Substitutions in an antibody Fv against an Ascaridoidea lipocalin

Target lipocalin: MRMLLASIICLMMVLESSSPCKIMLTIISKTVNPFLFQAIVPAIRVKTAITEFVYKEQTRVTVVEGMKCHEKRWILKTWKKLGSQWVAAKERRMKLDGNGRLNITVFDNYVPILYSRMGIVCSFGPC

Starting Fv: VH: EVQLQQSGAELVKAGASVKLSCPASGLTLTNNVAHWVKQRPEQGLEWIGRIVLDRGYTKFDPKFQGKATITADTSSNTAYLQLSSLTSEDTAVYYCARVDGDDLVYWGQGTTLTVSS VL: DIQMTQSSSSFSVSLGDRVTITCKATEDVSYNLAWYQQKPGSAPRLLISGAETLYTGVPSRFSGSGSGKDYTLSITSLQTEDVATYYCQQYYSSVRTFGGGTKLEIK

Predicted complex (target, then binder):
């Protein structure tokens, strides 16, 4: 019993220091223009689904989960509609990690802007 | 309403140390990073470093390592800047700022530090 | 470290002018660039986030543009209250760096 409790406490401390990553992404359209959005998290080999936004105030939620998500920069990509085709719009690279939530807002310029975030920071490294 | 009320002006002798404070009110958990910025008279802005208050993680511009120490007290929502081995080059206004997202949105009024010989 | 260069330290300007201030990084900062305004005796004020996005409450005569290493702040009809010093800052690196500043002065 006592060794099991000490192991649980030690494991919990190790989890806090090992940089777990669990981030609820809320993507919010603030444009009437159609766009696609994708987040790529190379450190954990995750790509979110490419999500279509077609009206202002549309929102979508996804979760990224893993360990040490900051070890490689995240890639936030948007595509815009040109006629009937999707073409690359903006690509923004940044370091993100943490356990919490993050709002990503897209305006007419298609640059993903990180608004309100809770518990999302770079880890101990050069972030 | 967010308010950053920096500590008052300091006149300090060369060779000494000083600790500047930046208590904040009206902030939420999304504003838990504090930055320090130096501005010498008639000069531009220089980024010193930042601290994540609830975790204590710091990062500094290399030119301030060994000169600057940044600490925080989460219970009082206060960030601190300590400067050591003061010289005339440290005479400046020191700003603290708190983030919204990645941006330095909430700024203190600045603390004027004068280093005398 | 990433160095930021603003091409002019000052401009002499007239009210109503279109003003363009440039900022060049030593490496690609991928839209991780902000613009700040500072008036004498005051703390800096955020104008532009993410290279191109006006922060809340900033007049629409301000705009930001650019990509890669090269970024621009524009003012499309200078007002008296726009006389200030303007700084870019990259935050692509965990070590942030400001440009040297560009001061606007009335002729």
């Amino acid at each position: 019993m006592r060794m099991l409790l000490a192991s649980i406490i030690c494991l919990m401390m190790v989890l806090e220091s090992s940089s777990p990553c669990k981030i609820m992404l809320t993507i919010i359209s603030k444009t009437v223009n159609p766009f696609l959005f994708q987040a790529i998290v190379p450190a954990i080999r995750v790509k979110t689904a490419i999500t279509e936004f077609v009206y202002k105030e549309q929102t979508r939620v996804t979760v990224v989960e893993g360990m040490k998500c900051h070890e490689k920069r995240w890639i936030l990509k948007t595509w815009k509609k040109l006629g009937s085709q999707w073409v690359a719009a903006k690509e923004r690279r940044m370091k993100l990690d943490g356990n919490g939530r993050l709002n990503i807002t897209v305006f007419d310029n298609y640059v993903p802007i990180l608004y309100s975030r809770m518990g999302i920071v770079c880890s101990f490294g050069p972030c | 309403e967010v308010q950053l009320q920096q500590s008052g002006a300091e006149l300090v002798k060369a060779g000494a140390s000083v600790k500047l404070s930046c208590p904040a009110s009206g902030l939420t958990l999304t504003n838990n990073v504090a930055h320090w910025v130096k501005q010498r008279p008639e000069q531009g802005l220089e980024w010193i470093g930042r601290i994540v208050l609830d975790r204590g993680y710091t990062k500094f511009d290399p030119k301030f390592q060994g000169k600057a120490t940044i600490t925080a007290d989460t219970s009082s929502n206060t960030a601190y800047l300590q400067l050591s081995s003061l010289t005339s080059e440290d005479t400046a206004v020191y700003y603290c700022a708190r983030v919204d997202g990645d941006d330095l949105v909430y700024w203190g009024q600045g603390t004027t530090l004068t280093v005398s010989s | 470290d990433i160095q930021m260069t603003q091409s002019s330290s000052s401009f002499s300007v007239s009210l109503g002018d279109r003003v363009t201030i440039t900022c060049k990084a030593t490496e690609d900062v991928s839209y991780n660039l902000a613009w700040y305004q500072q008036k004498p005796g005051s703390a800096p004020r955020l104008l532009i986030s993410g290279a191109e996005t006006l922060y809340t409450g900033v007049p629409s005569r301000f705009s930001g543009s650019g990509s890669g290493k090269d970024y621009t702040l524009s003012i499309t009809s200078l007002q008296t209250e726009d006389v200030a010093t303007y700084y870019c800052q990259q935050y692509y690196s965990s070590v942030r760096t400001f440009g040297g500043g560009t001061k606007l002065e009335i002729k």

Residues prefixed H: or L: belong to the binder's heavy or light chain, numbered sequentially rather than by an antibody scheme; unprefixed residues belong to the target. Every structure and outcome here was computed, and nothing was measured.

The site centred on two strands, the strongly basic Lys90–Met94 and the more hydrophobic Ile113–Met118, with neighbouring loops. At the start, the light chain engaged Arg73, Lys90, Arg92, Arg93 and the stretch from Phe107 to Ile113, while the heavy chain reached Arg117 and Met118. Each design was built from and compared with the baseline, the best design up to that point.

1. H:V52T + L:N32Y was predicted to diminish binding sharply. L:Asn32 in CDR-L1 had hydrogen-bonded to Arg92 and the Arg93 backbone, whereas H:Val52 had no stable contact. The variant could not be placed reliably, perhaps because a bulky ring cannot reproduce the short amide's bonds.

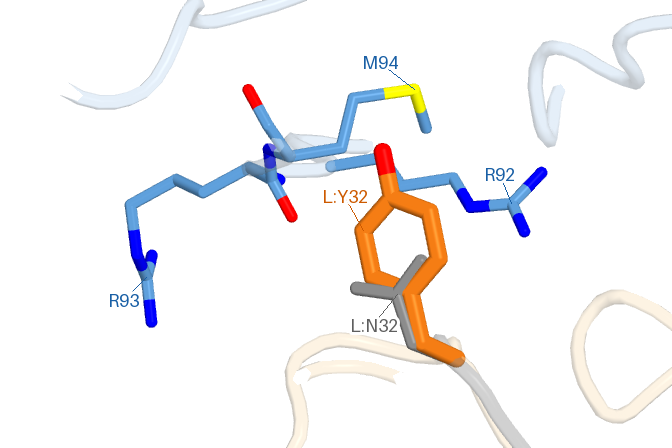
L:N32Y overlaid on the earlier pose near Arg92, Arg93 and Met94, with the old side chain gray, the new one orange and target residues blue. Throughout, dashed lines are the polar contacts of just the one model drawn; only those that persist from model to model count as bonds in the text.

2. H:G101I + L:S30T + L:T53A was expected to hurt badly. L:Ser30 had bonded to the Arg93 backbone, L:Thr53 had bonded to Asn109 and rested against Phe107 and Ile113, and H:Gly101 had grazed the second strand. Alanine lacks threonine's hydroxyl and the other substitutions added branching, but the uncertain pose left the cause open.

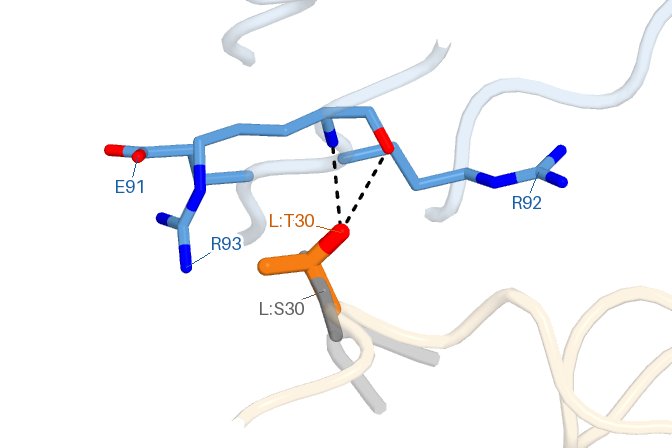
L:S30T beside Glu91, Arg92 and Arg93.

3. With H:Y57M + L:N32Q + L:S93Y, predicted affinity decreased steeply, and no dependable pose emerged. Of the replaced residues, only L:Asn32 had been firmly engaged. Glutamine keeps the amide but extends it, so the bonds to Arg92 and Arg93 may depend on exact reach.

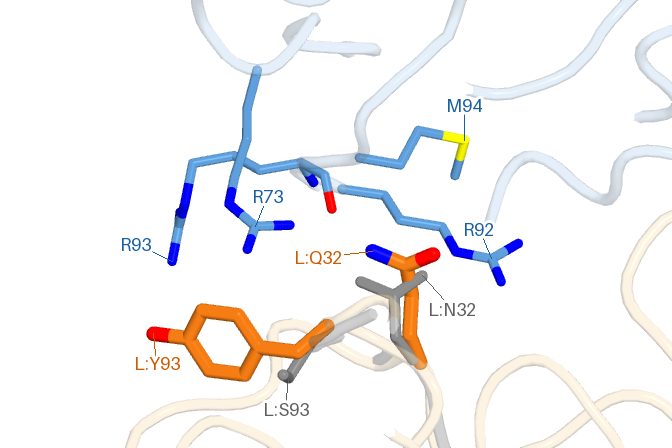
L:N32Q and L:S93Y overlaid on the earlier pose near Arg73, Arg92, Arg93 and Met94.

4. H:G101F + L:D28E + L:S94F was expected to be a weaker binder. L:Glu28 kept the salt bridge to Arg93, L:Phe94 met Lys95, and H:Phe101 formed backbone hydrogen bonds with Ser116 and Arg117. The pose shifted, adding further polar heavy-chain contacts to those residues. These gains did not explain the decline.

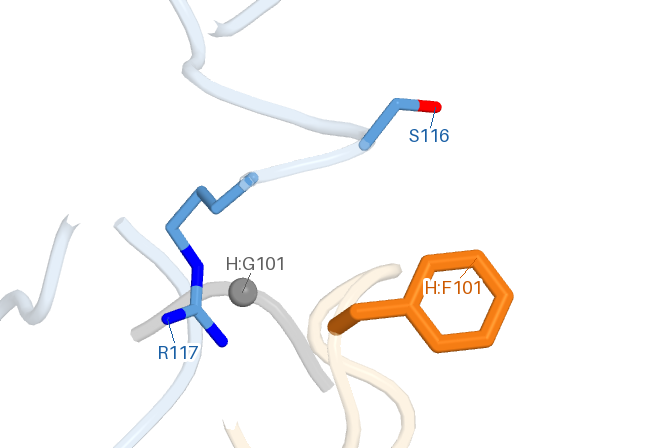
H:G101F near Ser116 and Arg117, with the old binder overlaid on the new pose.

5. H:D54S + H:D100K + L:Y91T was predicted to boost binding and became the baseline. Neither heavy-chain position made substantial contact before or after, and L:Thr91 gave up the tyrosine's hydrogen bond to Arg92. The pose shifted, bringing H:Asp102 against Leu114 and L:Asn32 against Arg92. Better seating may have been responsible; charge complementarity seemed unlikely, since the binder had become more positive.

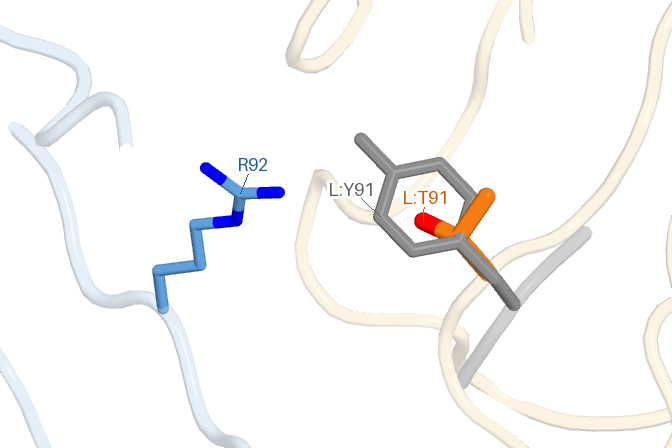
L:Y91T beside Arg92.

6. H:T30N + H:G101N + L:D28G was predicted to be severely damaging, and its placement was uncertain. H:Thr30 had leaned on Met118, and H:Gly101 had skirted Leu114–Arg117. Glycine at L:28 removed the carboxylate that paired with Arg93, a plausible cost, though not an isolated one.

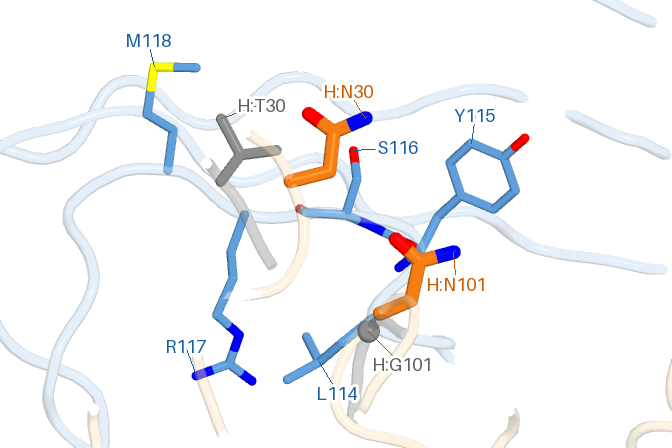
H:G101N and H:T30N overlaid on the earlier pose along Leu114–Met118.

7. H:Y57F + L:S30Y + L:R96L was expected to be a much weaker binder. L:Tyr30 still met Arg93 but lost serine's hydrogen bonds to the Glu91 and Arg93 backbone. The L:Asp28 salt bridge also disappeared, as did the packing of L:Tyr31 and L:Asn32 against Arg92, suggesting that the ring disturbed CDR-L1. H:Phe57 lost contact with Pro126, and L:96 stayed unengaged.

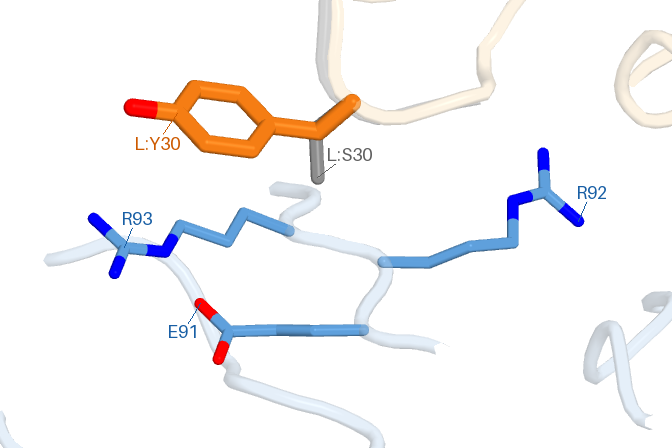
L:S30Y beside Glu91, Arg92 and Arg93.

8. L:S49Y + L:Y92F was predicted to diminish binding. The new framework tyrosine settled against Ile113, which serine had only brushed. In CDR-L3, L:Phe92 kept its packing against Arg73 and Arg93 and its backbone bond to Arg73, but lost the hydroxyl's bond. That loss, or H:Asp102 leaving Leu114, may have outweighed the gain.

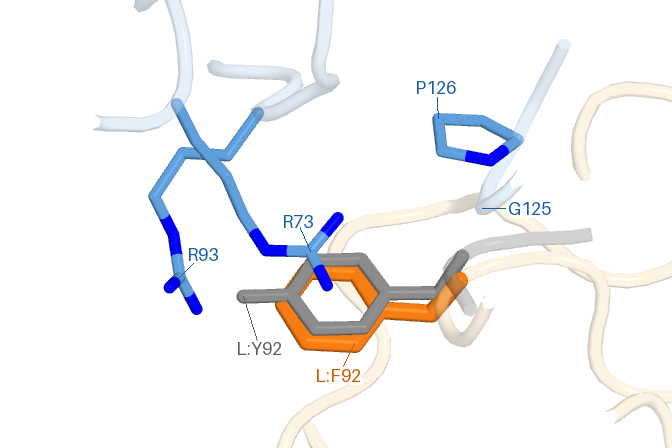
L:Y92F with Arg73, Arg93, Gly125 and Pro126.

9. For H:V33E + H:V52F + L:Y92E, predicted affinity decreased greatly. Previously unengaged positions found partners: H:Glu33 paired with Arg117, and H:Phe52 met Ile120 and Val121. L:Glu92 formed salt bridges with Arg73 and Arg93 but no longer lay against Arg93, and L:Asn32 lost its packing against Arg92. Charge pairing possibly made a poor replacement for close fit.

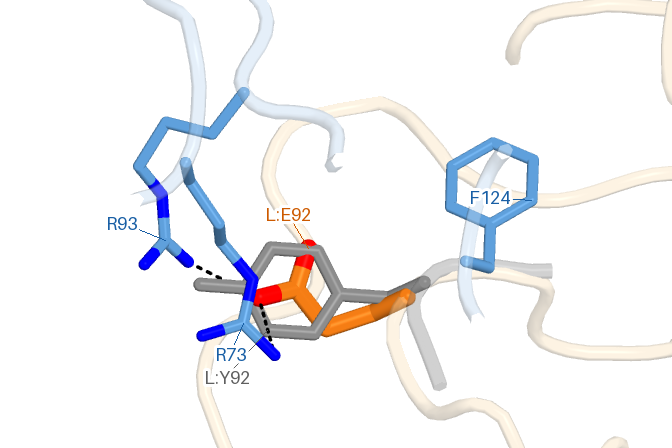
L:Y92E with Arg73, Arg93 and Phe124.

10. H:D102W + L:R96L was predicted to be advantageous and was carried forward. In CDR-H3, H:Asp102 had formed salt bridges with Arg92 and Arg117 and touched Leu114. Tryptophan traded those bridges for packing against the target's Met94, Leu96 and Leu114, while L:Thr56 gained a hydrogen bond to Tyr115. Since L:96 remained unengaged, covering this hydrophobic patch was the likelier benefit.

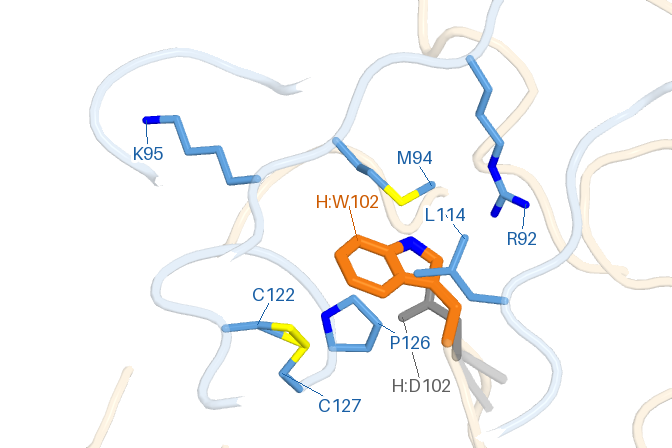
H:D102W among Arg92, Met94, Lys95, Leu114 and Cys122.

11. H:R50Y + L:E52Q + L:Y92W was expected to hurt considerably, and gave no trustworthy pose. L:Glu52 in CDR-L2 had paired with Lys90 and contacted Asn109 and Val111; neutral glutamine cannot keep that salt bridge. Tryptophan also lacks the hydroxyl that L:Tyr92 had offered Arg73. H:Arg50 had only grazed Gly125.

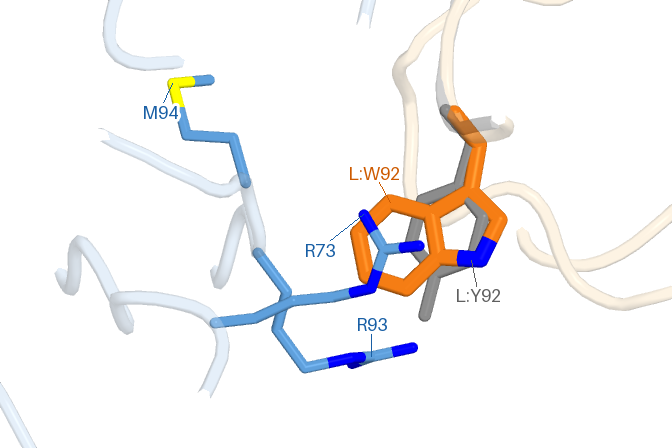
L:Y92W overlaid on the earlier pose near Arg73, Arg93 and Met94.

12. H:N31I + L:T53D + L:T91D was predicted to be highly damaging. H:Asn31 had rested against Arg117 and Met118, while L:Thr91 had no lasting contact. Aspartate at L:53 would put a charge beside Phe107 and Ile113, probably a poor match, although the model was too uncertain to show it.

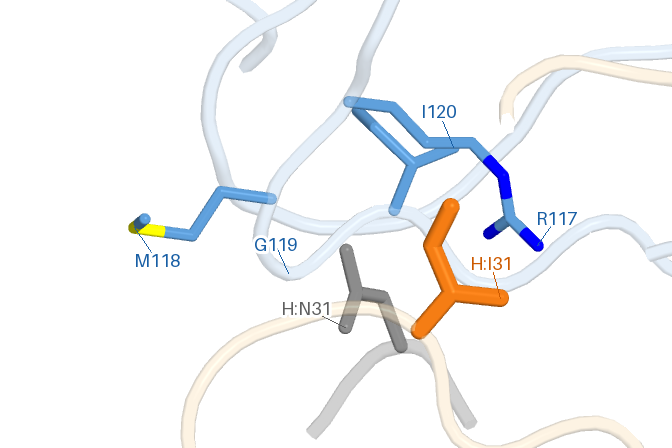
H:N31I overlaid on the earlier pose along Arg117–Ile120.

13. H:L53I + H:Y57I + L:L96R was expected to help and became the baseline. H:53 stayed unengaged, H:Ile57 just reached Cys127, and the restored L:Arg96 brushed Ser123. H:Trp102 gained a backbone hydrogen bond with Leu114, while L:Thr56 lost its bond to Tyr115. Any benefit was probably indirect, and reversing L:R96L here further suggested that tryptophan had driven design 10.

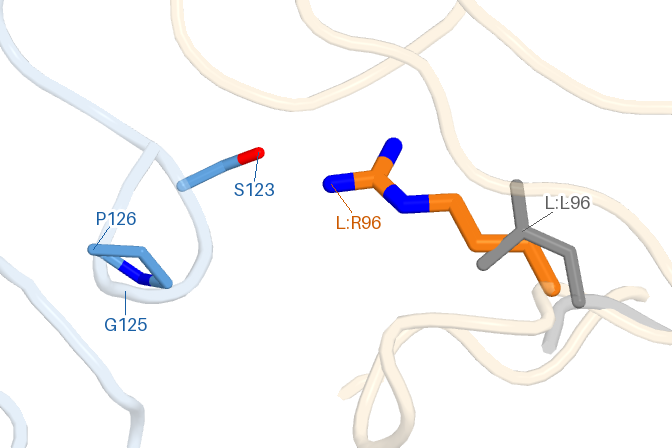
L:L96R near Ser123, Gly125 and Pro126.

14. H:R50L + H:I57V + L:E52W was predicted to diminish binding heavily, leaving the pose unresolved. Both heavy-chain residues had made only glancing contact with Cys127. The clearest chemical loss was again the L:Glu52 charge facing Lys90, this time with added bulk near Asn109 and Val111.

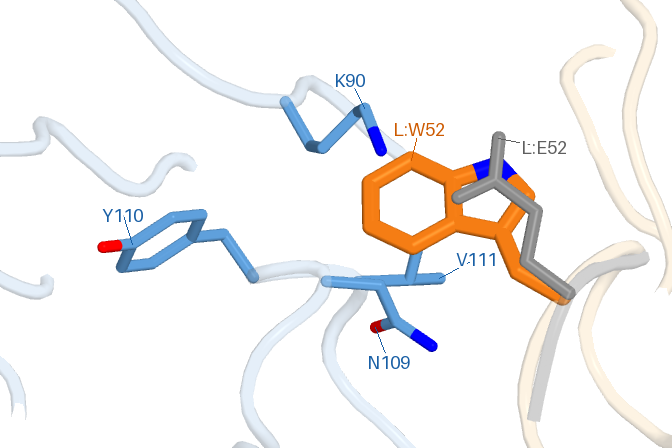
L:E52W overlaid on the earlier pose near Lys90, Asn109, Tyr110 and Val111.

15. H:R50F + H:W102V + L:R96Y was expected to be a far weaker binder. H:Val102 only skimmed Arg92, Leu114 and Cys122, losing tryptophan's broad packing and its backbone bond with Leu114. The other positions lost only faint contacts. The patch therefore seemed to need size as well as hydrophobicity.

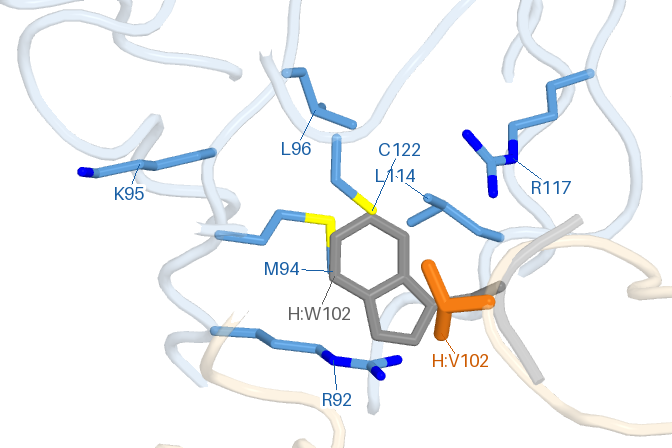
H:W102V near Arg92, Met94, Leu96, Leu114 and Cys122.

16. With H:V99F + L:G50S + L:Y92S, predicted affinity decreased markedly, and the binder had no reliable placement. Serine removed the L:Tyr92 ring that had lain against Arg73 and Arg93. The other substitutions enlarged residues lightly touching the target, H:Val99 at Arg117 and L:Gly50 at Arg92, Val111 and Ile113, so crowding was also possible.

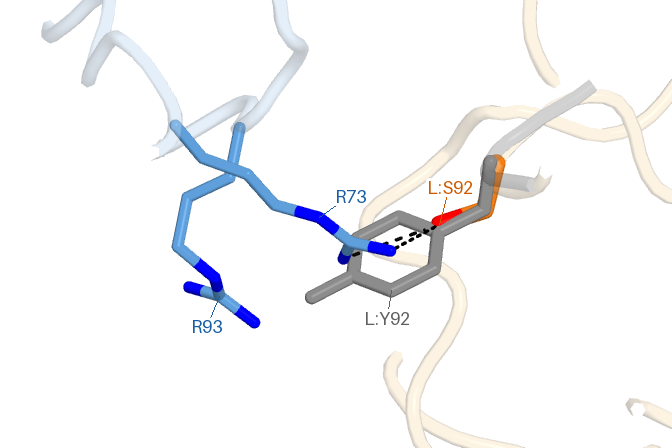
L:Y92S beside Arg73 and Arg93.

17. H:L29Y + H:S54D + L:S30L was expected to hurt greatly, and its pose remained in doubt. H:Leu29 and H:Ser54 had merely brushed Gly119 and Ile120. Leucine at L:30 removed the hydroxyl bonded to the Arg93 backbone. Threonine and tyrosine there had also accompanied large predicted losses, so small size probably mattered too.

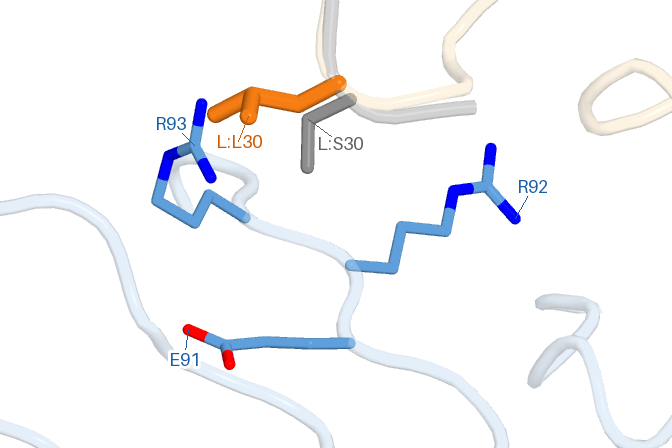
L:S30L overlaid on the earlier pose near Glu91, Arg92 and Arg93.

Design 13 was the best overall, with a confidently modelled interface and far stronger predicted binding than the start. It carried H:L53I + H:D54S + H:Y57I + H:D100K + H:D102W + L:Y91T.

Final Fv: VH: EVQLQQSGAELVKAGASVKLSCPASGLTLTNNVAHWVKQRPEQGLEWIGRIVISRGITKFDPKFQGKATITADTSSNTAYLQLSSLTSEDTAVYYCARVKGWDLVYWGQGTTLTVSS VL: DIQMTQSSSSFSVSLGDRVTITCKATEDVSYNLAWYQQKPGSAPRLLISGAETLYTGVPSRFSGSGSGKDYTLSITSLQTEDVATYYCQQTYSSVRTFGGGTKLEIK

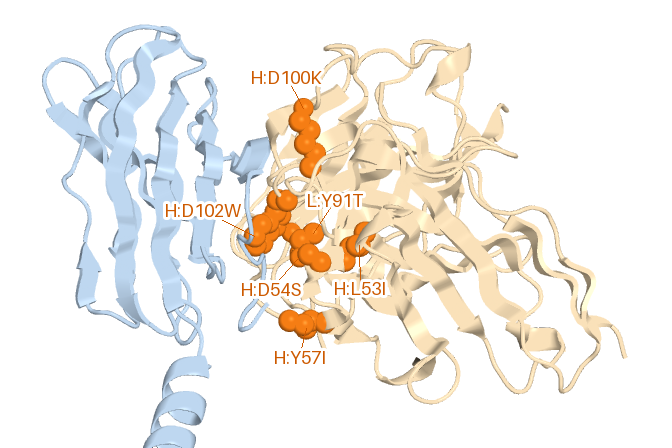
The final complex, with the target pale blue, the binder pale orange and side chains that differ from the start as orange spheres.

The predictions favored a precise polar fit along the target's basic strand: an acid at L:28 for Arg93, a small hydroxyl at L:30 for the Arg93 backbone, and a short amide at L:32 for Arg92 and that same backbone. L:Tyr31, never varied, covered Lys90, Arg92 and Val111. Nearby, they favored glutamate at L:52 for Lys90, threonine at L:53 for Asn109, Phe107 and Ile113, and tyrosine's ring and hydroxyl at L:92 for Arg73 and Arg93. On the heavy chain, they favored a large aromatic at H:102 over the target's Met94, Leu96 and Leu114, with glycine at H:101 and threonine at H:30 beside Arg117.

Because substitutions always came in groups, these preferences remained inferences. The predictions argued against enlarging L:Ser30, L:Asn32 or H:Gly101, neutralizing L:Asp28 or L:Glu52, replacing L:Thr53 or L:Tyr92, and shrinking H:Trp102. They also argued against adding acids simply because the site is basic, and favored keeping the light chain's polar contacts while covering the adjacent hydrophobic patch.